Editing an antibody Fv against a bacterial ribosomal-protein-alanine N-acetyltransferase

Target sequence: MGYKLDKDEIKNGYTTEAVKRGIDIIFNDFKLHRIEANIMPKNKPSLKVVEKLGFYNEGIAYKYLKINGKWEDHIHMVLLNDKV

Starting Fv: VH: QVQLTESGPGLVAPSQSLSITCTVSGFSLTDYNIHWVRQPPGKGLEWLVVILVGGNAKYNSALKSRLSISKDNSKSQVFLKMNSLQTDDTAMYYCARNASFDYWGQGTTLTVSS VL: DIELTQSPATLSVTPGDSVSLSCRASQSIYVLLHWYQQKSHESPRLLIKYADDLESGIPSRFSGSGSGTDFTLSINSVETEDFGMYFCQQDLRPPYTFGGGTKLEIK

Predicted complex (target, then binder):
Amino acid sequence: MGYKLDKDEIKNGYTTEAVKRGIDIIFNDFKLHRIEANIMPKNKPSLKVVEKLGFYNEGIAYKYLKINGKWEDHIHMVLLNDKV
Amino acid sequence: QVQLTESGPGLVAPSQSLSITCTVSGFSLTDYNIHWVRQPPGKGLEWLVVILVGGNAKYNSALKSRLSISKDNSKSQVFLKMNSLQTDDTAMYYCARNASFDYWGQGTTLTVSS
Amino acid sequence: DIELTQSPATLSVTPGDSVSLSCRASQSIYVLLHWYQQKSHESPRLLIKYADDLESGIPSRFSGSGSGTDFTLSINSVETEDFGMYFCQQDLRPPYTFGGGTKLEIK
Repeated sequence: MGYKLDKDEIKNGYTTEAVKRGIDIIFNDFKLHRIEANIMPKNKPSLKVVEKLGFYNEGIAYKYLKINGKWEDHIHMVLLNDKV
Repeated sequence: QVQLTESGPGLVAPSQSLSITCTVSGFSLTDYNIHWVRQPPGKGLEWLVVILVGGNAKYNSALKSRLSISKDNSKSQVFLKMNSLQTDDTAMYYCARNASFDYWGQGTTLTVSS
Repeated sequence: DIELTQSPATLSVTPGDSVSLSCRASQSIYVLLHWYQQKSHESPRLLIKYADDLESGIPSRFSGSGSGTDFTLSINSVETEDFGMYFCQQDLRPPYTFGGGTKLEIK
């Protein structure tokens, strides 16, 4: 069971603290095993936020979403809950 | 202040096993992934393994059969083992933080020699 | 495995010169490339992450550029403290390979 971070949450530049608080709720309150963040490679601010939170690059979602008429690759960044 | 410190046996005979420890301070192992990287004398850097915040590991496939990694979050320690050592495993062994390796330990030298 | 090829292997310069170091990936790594400096008898130090983002505390004479397969580290007006080894490293997928390095040495 997992949770996916919305691209709008990441694109809107949530602080590392806000994202960490959300993770704590998802893992501790909802007991989910996995959080995914699917991030366009050019979105360096979001990559830096998830890197600081211990996310791991699990792979590439080729042509994951159509944005402005073009299918864009996304990086699957994953955080696992070892207590579930 | 963020610090990583490696400790290990220094000299090991061929066919024996390596055990080295990375002790961290200034951050929690529940928040950061830890990587091991080695550097043979006068040569480049070779990535070995990462232990993720959740406790899972990803190994360099060329070495996977000989490597294992674990950690103790409460002791702030990461443990690397490598079996079946040969002379070409002689290198400096580093632990480093995050996928962009923003902090490195000072390294610990392993010499594999009869 | 993703191979990273650094060139040149050695760059001999006089302090004050400006230089560019090349790193080429065997396949697209997008912008997931980091640059490190390693001085003699020291651990590597992160200079630039994600191709062009200068790490805090690194002098502004260092800059990075590139995406896809071709990446460049530039040093504007080399100082005596800059001599040493420079490595690129990809962060797209395991094994997180390094380039073979470029040695920056005094002419």

The site on the acetyltransferase spans a helix carrying Lys44, Leu47, Lys48 and Glu51, the Gly54 loop, the strand through Tyr56 and Ile60, and their neighbours. HC and LC mark the antibody's heavy and light chains, and residues without a prefix are the target's. Numbering is sequential along each chain. None of these antibodies has been made or tested, so all structures and binding effects are predictions.

1. The first mutant is HC Ser100→Pro + LC Asp53→Ala. The serine hydrogen-bonds to Glu51 through backbone and side chain, and the aspartate forms a salt bridge with Lys48. The predicted effect is strongly negative, with no reliable pose. Proline lacks both the amide hydrogen and the hydroxyl, and alanine is uncharged, so either could be responsible.

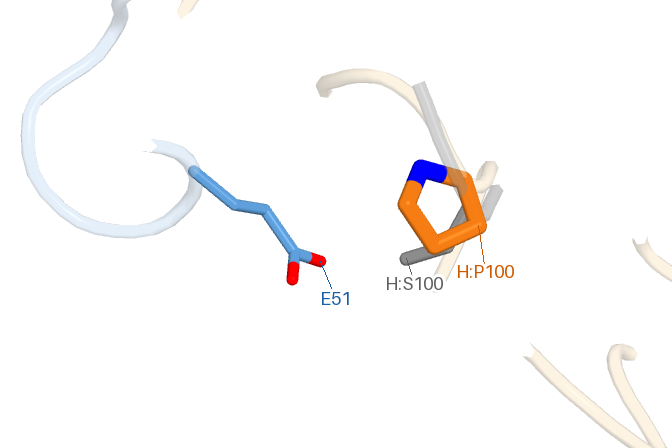
HC Ser100→Pro beside Glu51, with the old side chain gray, the new one orange and target residues blue. Dashes in these pictures mark polar contacts in a single prediction; some don't hold up in repeat predictions, and the text doesn't count them.

2. HC Leu52→Tyr replaces a leucine resting against Tyr56. The modelled interaction gets stronger, making this the current lead. The new ring also lies against Tyr56, probably offering it more surface. Hydrogen bonds appear from HC Asn56 to Tyr56 and from HC Asn73 to Asp82, although HC Lys58 leaves Tyr56.

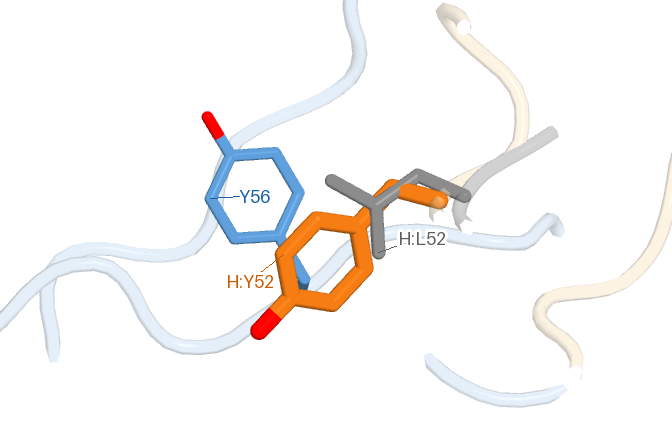
HC Leu52→Tyr next to Tyr56.

3. HC Tyr52→Phe + LC Asp53→Lys alters the partners of Tyr56 and Lys48, respectively. The mutant is far inferior by the score and cannot be placed with confidence. Putting a positive charge opposite Lys48 seems a likelier cause than losing the hydroxyl.

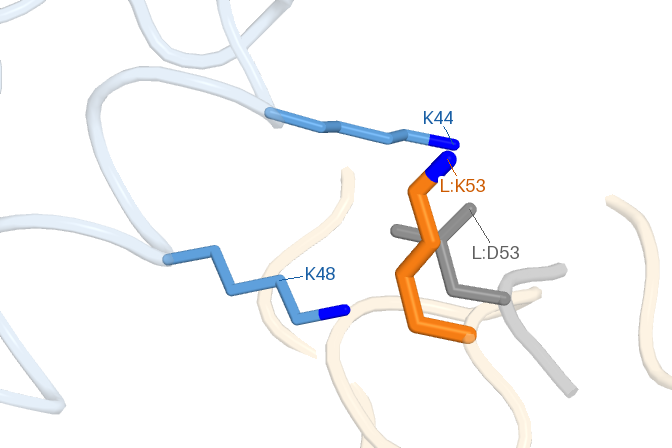
LC Asp53→Lys with Lys44 and Lys48.

4. Next comes LC Tyr50→Leu + LC Pro94→Asp. The tyrosine lies along Lys44, Leu47 and Lys48 and hydrogen-bonds to Glu51, while the proline has no lasting target contact. The pair is predicted to stabilize the complex, and both edits are kept. The leucine retains a backbone hydrogen bond to Lys44 and touches Lys44 and Lys48; the aspartate finds no steady partner. These contacts don't explain the gain.

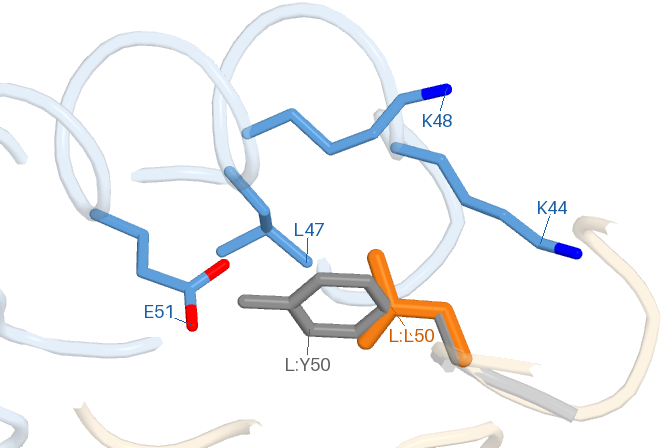
LC Tyr50→Leu among Lys44, Leu47, Lys48 and Glu51.

5. HC Tyr52→Asp + LC Tyr30→Glu replaces the ring on Tyr56 and a ring that touches Pro41 and hydrogen-bonds to Asp73. This is predicted to impair binding severely. HC Asp52 has no steady contact, and LC Glu30 touches Pro41 and Lys42 but not Asp73. Lost ring packing and repulsion from Asp73 may both contribute.

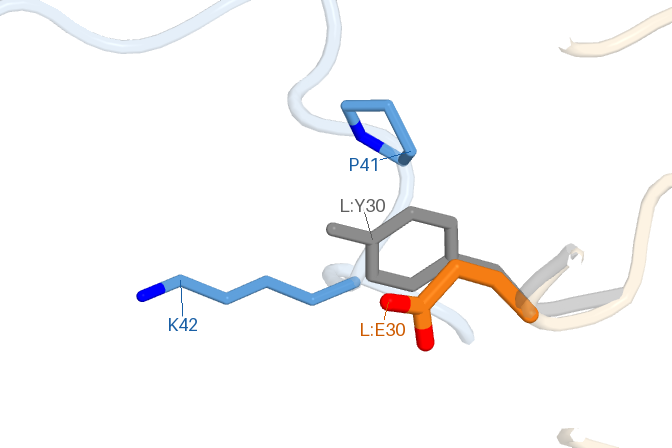
LC Tyr30→Glu near Pro41 and Lys42, with the old binder overlaid on the new pose.

6. In HC Asn56→Thr + LC Leu50→Asp, the outgoing asparagine hydrogen-bonds to Tyr56 and the leucine sits against Lys44 and Lys48. The modelled interaction gets much weaker, and no dependable pose emerges. Aspartate probably suits the helix poorly, offering little hydrophobic surface and bringing negative charge near Glu51.

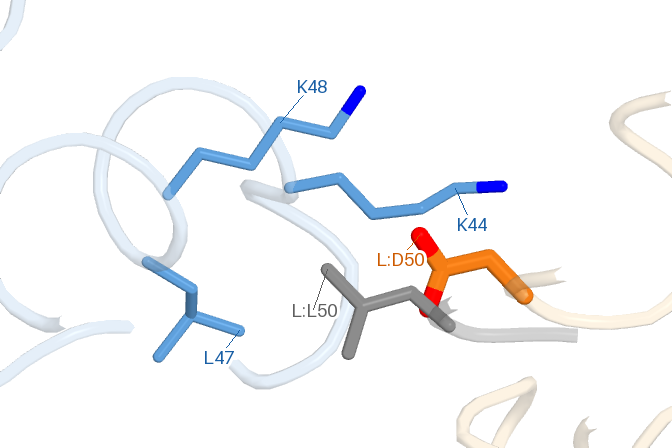
LC Leu50→Asp with Lys44, Leu47 and Lys48.

7. HC Val53→Thr + HC Gly54→Ala changes a valine touching Gly54 and Leu79 and a glycine that only grazes Leu80 and Asp82. The predicted effect is positive, and the mutant becomes the current lead. The alanine settles against Leu80, while the threonine makes only faint contacts. The added methyl may explain the gain, but neither edit is tried alone.

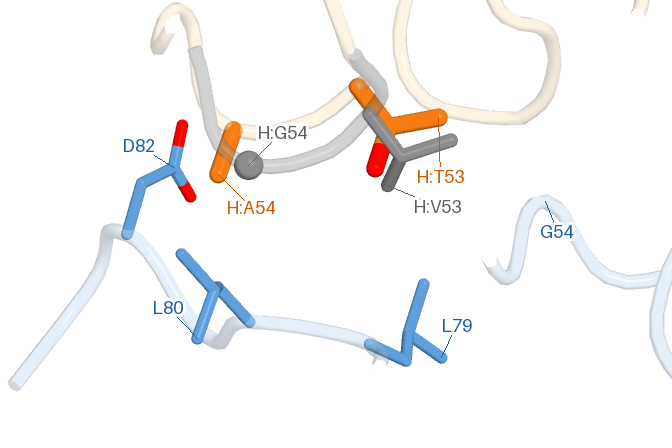
HC Val53→Thr + HC Gly54→Ala near target Gly54, Leu79, Leu80 and Asp82.

8. HC Tyr52→Asn + LC Asp53→Val again changes the ring on Tyr56 and the acid paired with Lys48. It is predicted to destabilize the complex greatly. The pose is uncertain, but giving up aromatic packing and a salt bridge together is a plausible cause.

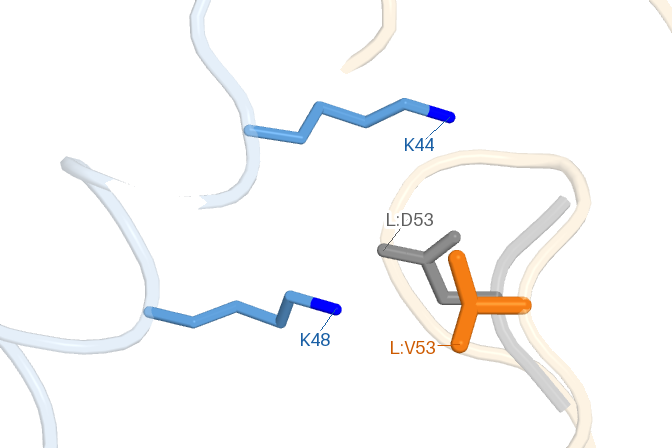
LC Asp53→Val near Lys44 and Lys48, with the mutant overlaid on the earlier pose.

9. HC Ala54→Thr + LC Leu92→Phe enlarges the alanine on Leu80 and the leucine on Ile60, whose backbone bonds to Asn57. By the score, the result is far inferior. No trustworthy pose is available, so crowding at either spot is only a guess.

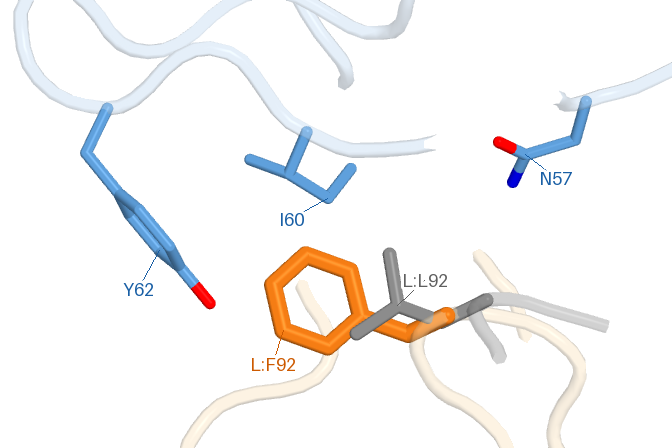
LC Leu92→Phe with Asn57, Ile60 and Tyr62.

10. HC Ala99→Ser + LC Leu50→Tyr edits an alanine whose backbone bonds to Glu51 and the leucine against Lys44, Leu47 and Lys48. Predicted binding is essentially unchanged, and the current lead stays. Both new residues keep those contacts. Tyrosine's easy return suggests that leucine may not account for the gain in mutant 4.

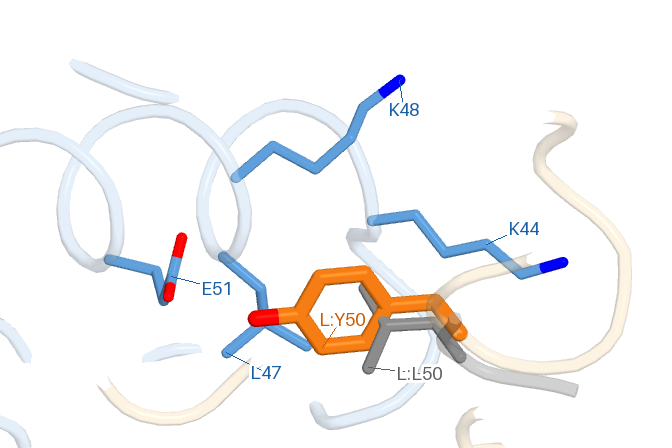
LC Leu50→Tyr beside Lys44, Leu47, Lys48 and Glu51.

11. LC Leu50→Tyr + LC Asp52→Ser changes the same helix-facing leucine and the aspartate bridging to Lys44. The predicted effect is neutral, and neither edit is kept. The serine hydrogen-bonds to Lys44 and the tyrosine to Glu51, which may offset the lost salt bridge.

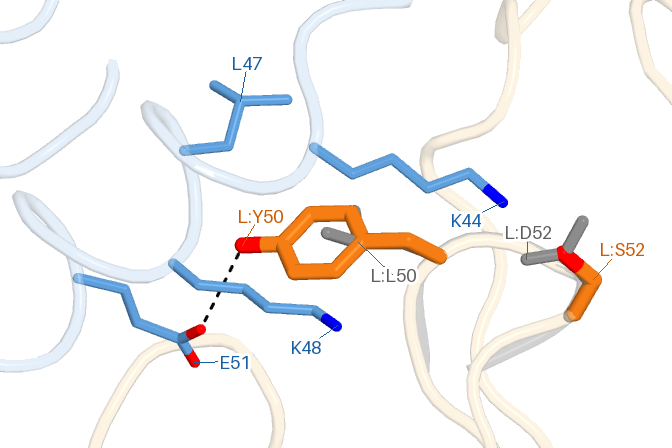
LC Leu50→Tyr + LC Asp52→Ser with Lys44, Leu47, Lys48 and Glu51.

12. HC Tyr52→Phe + LC Leu92→Ser trims the side chains on Tyr56 and Ile60. The mutant is about level by the score and is set aside. Phenylalanine still meets Tyr56, so the hydroxyl looks dispensable. Serine keeps the backbone bond to Asn57, while LC Arg93 takes over the contact with Ile60.

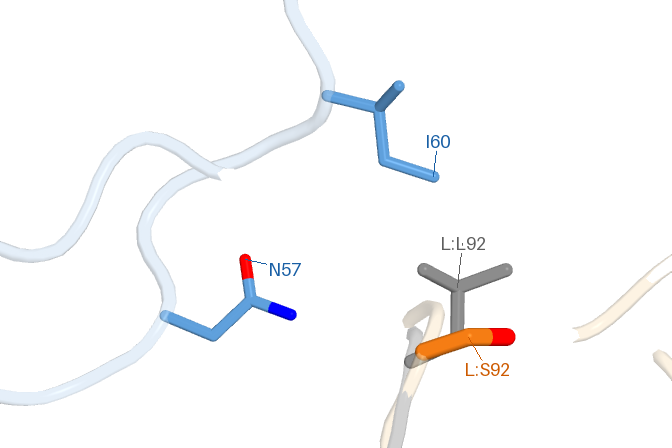
LC Leu92→Ser beside Asn57 and Ile60.

13. HC Tyr52→Lys alone replaces the ring against Tyr56. The modelled interaction is about as strong as before, so the current lead stands. Lysine also lies on Tyr56, its long hydrocarbon stem presumably substituting for the ring. HC Val50 joins it and LC Lys49 pairs with Glu51, but some HC hydrogen bonds to Tyr56 and Glu51 disappear.

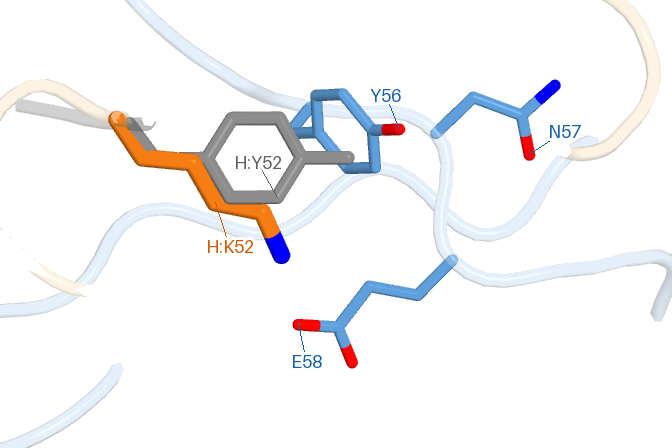
HC Tyr52→Lys with Tyr56, Asn57 and Glu58.

14. HC Tyr32→Phe + HC Asn33→Trp changes a tyrosine brushing Lys52 and an asparagine bonded to the Gly54 backbone. A large negative effect is predicted. Phenylalanine makes no steady contact, tryptophan reaches Phe55 and Tyr56, and HC Asn98 loses its hold on Glu51. The bulky indole may displace the polar contacts around it.

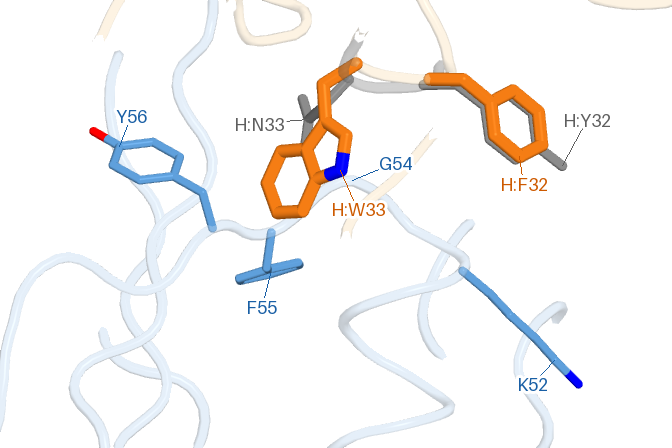
HC Tyr32→Phe + HC Asn33→Trp near Lys52, Gly54, Phe55 and Tyr56.

15. HC Asn33→Thr + LC Asp52→Gly edits the hydrogen-bond partner of Gly54 and the salt-bridge partner of Lys44. The modelled interaction weakens sharply. Both replacements hardly reach those residues, and HC Asn98 loses its bond to the Glu51 backbone. They are probably too short, though their shares of the loss are unknown.

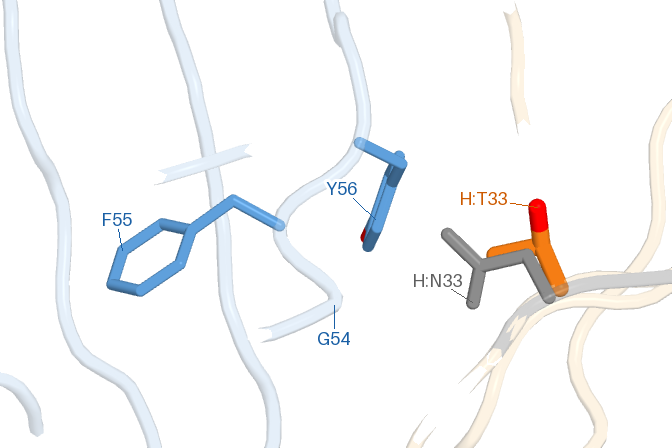
HC Asn33→Thr with Gly54, Phe55 and Tyr56.

16. HC Tyr52→Gln + LC Tyr30→Trp swaps the ring on Tyr56 and the one on Pro41 and Asp73. The pair is predicted to impair binding heavily. Glutamine touches Tyr56 and bonds to the Gly54 backbone, while tryptophan meets Pro41, Ile60 and Tyr62. The cost may lie in lost hydrogen bonds: the one to Asp73, plus those from HC Asn56 and HC Asn98.

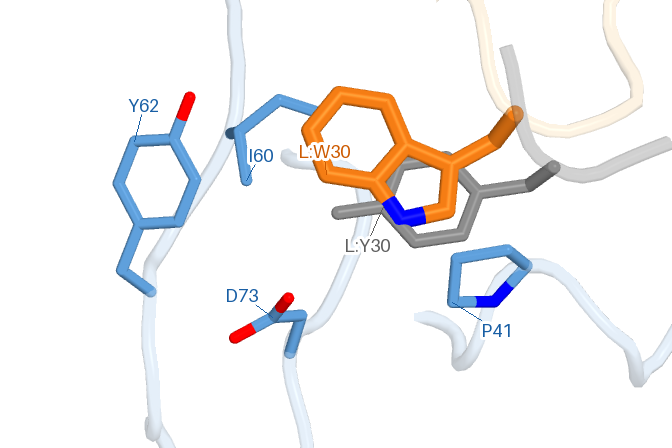
LC Tyr30→Trp among Pro41, Ile60, Tyr62 and Asp73.

17. LC Leu50→Glu changes only the leucine lying on Lys44, Leu47 and Lys48. It is predicted to destabilize the complex substantially. Glutamate still touches both lysines but loses Leu47 and sits close to Glu51, as LC Asp91 now does. Repulsion and poorer packing likely outweigh any attraction to the lysines.

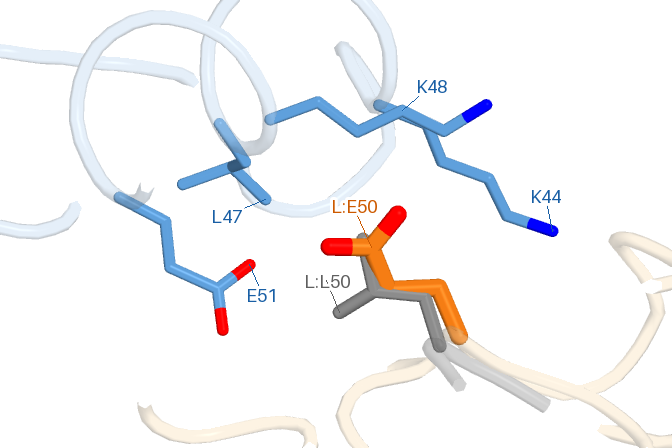
LC Leu50→Glu with Lys44, Leu47, Lys48 and Glu51.

18. LC Leu50→Lys + LC Asp91→Arg replaces that same leucine and an aspartate that just skims Asn57. The mutant is greatly inferior by the score, with no convincing pose. Repulsion from Lys44 and Lys48 is one possible cause, and arginine's bulk is another.

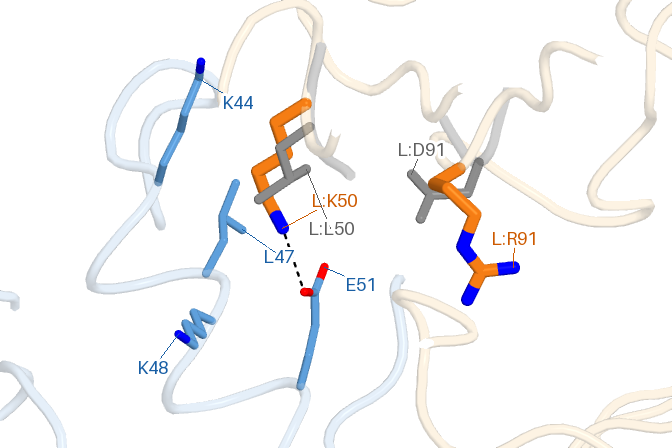
LC Leu50→Lys + LC Asp91→Arg with Lys44, Leu47, Lys48 and Glu51.

The best design overall is mutant 7, carrying HC Leu52→Tyr + HC Val53→Thr + HC Gly54→Ala + LC Tyr50→Leu + LC Pro94→Asp. It is far superior to the start by the score, and its interface is predicted with moderate confidence.

Final Fv: VH: QVQLTESGPGLVAPSQSLSITCTVSGFSLTDYNIHWVRQPPGKGLEWLVVIYTAGNAKYNSALKSRLSISKDNSKSQVFLKMNSLQTDDTAMYYCARNASFDYWGQGTTLTVSS VL: DIELTQSPATLSVTPGDSVSLSCRASQSIYVLLHWYQQKSHESPRLLIKLADDLESGIPSRFSGSGSGTDFTLSINSVETEDFGMYFCQQDLRDPYTFGGGTKLEIK

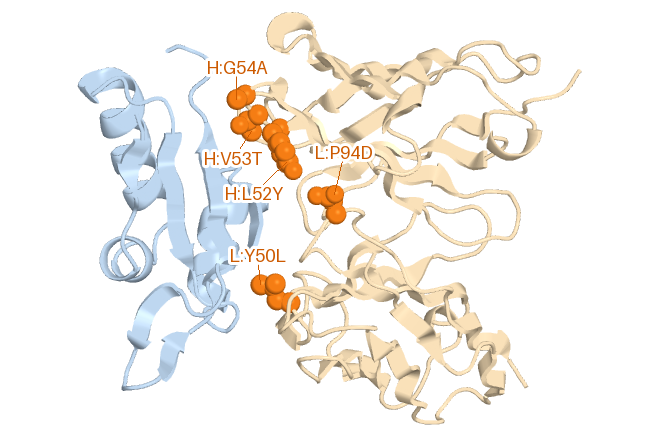
The final complex, with the target pale blue, the binder pale orange and the changed side chains as orange spheres.

Along the target's helix, the predictions favor an uncharged leucine or tyrosine at LC 50, where lysines and Glu51 make a mixed-charge surface. Beside it, LC Asp53 pairs with Lys48, and LC 52 offers Lys44 an aspartate, or a serine when LC 50 is tyrosine. HC residues 98 to 100 supply hydrogen bonds to Glu51, and HC Asn33 reaches the Gly54 backbone.

Against Tyr56, they favor an aromatic or long side chain at HC 52: tyrosine gives the only gain traced to a single edit, lysine matches it, and phenylalanine appears tolerated. Elsewhere they favor keeping HC Thr53 with a small HC Ala54 on Leu80, LC Tyr30 for Pro41 and Asp73, and the LC 92 backbone bond to Asn57.

The clearest thing to avoid is an acid at LC 50. Paired edits also argue, less directly, against lysine there, proline at HC 100, short polar residues at HC 52, glycine at LC 52, extra bulk at LC 92, and replacing HC Asn33, LC Tyr30 or LC Asp53.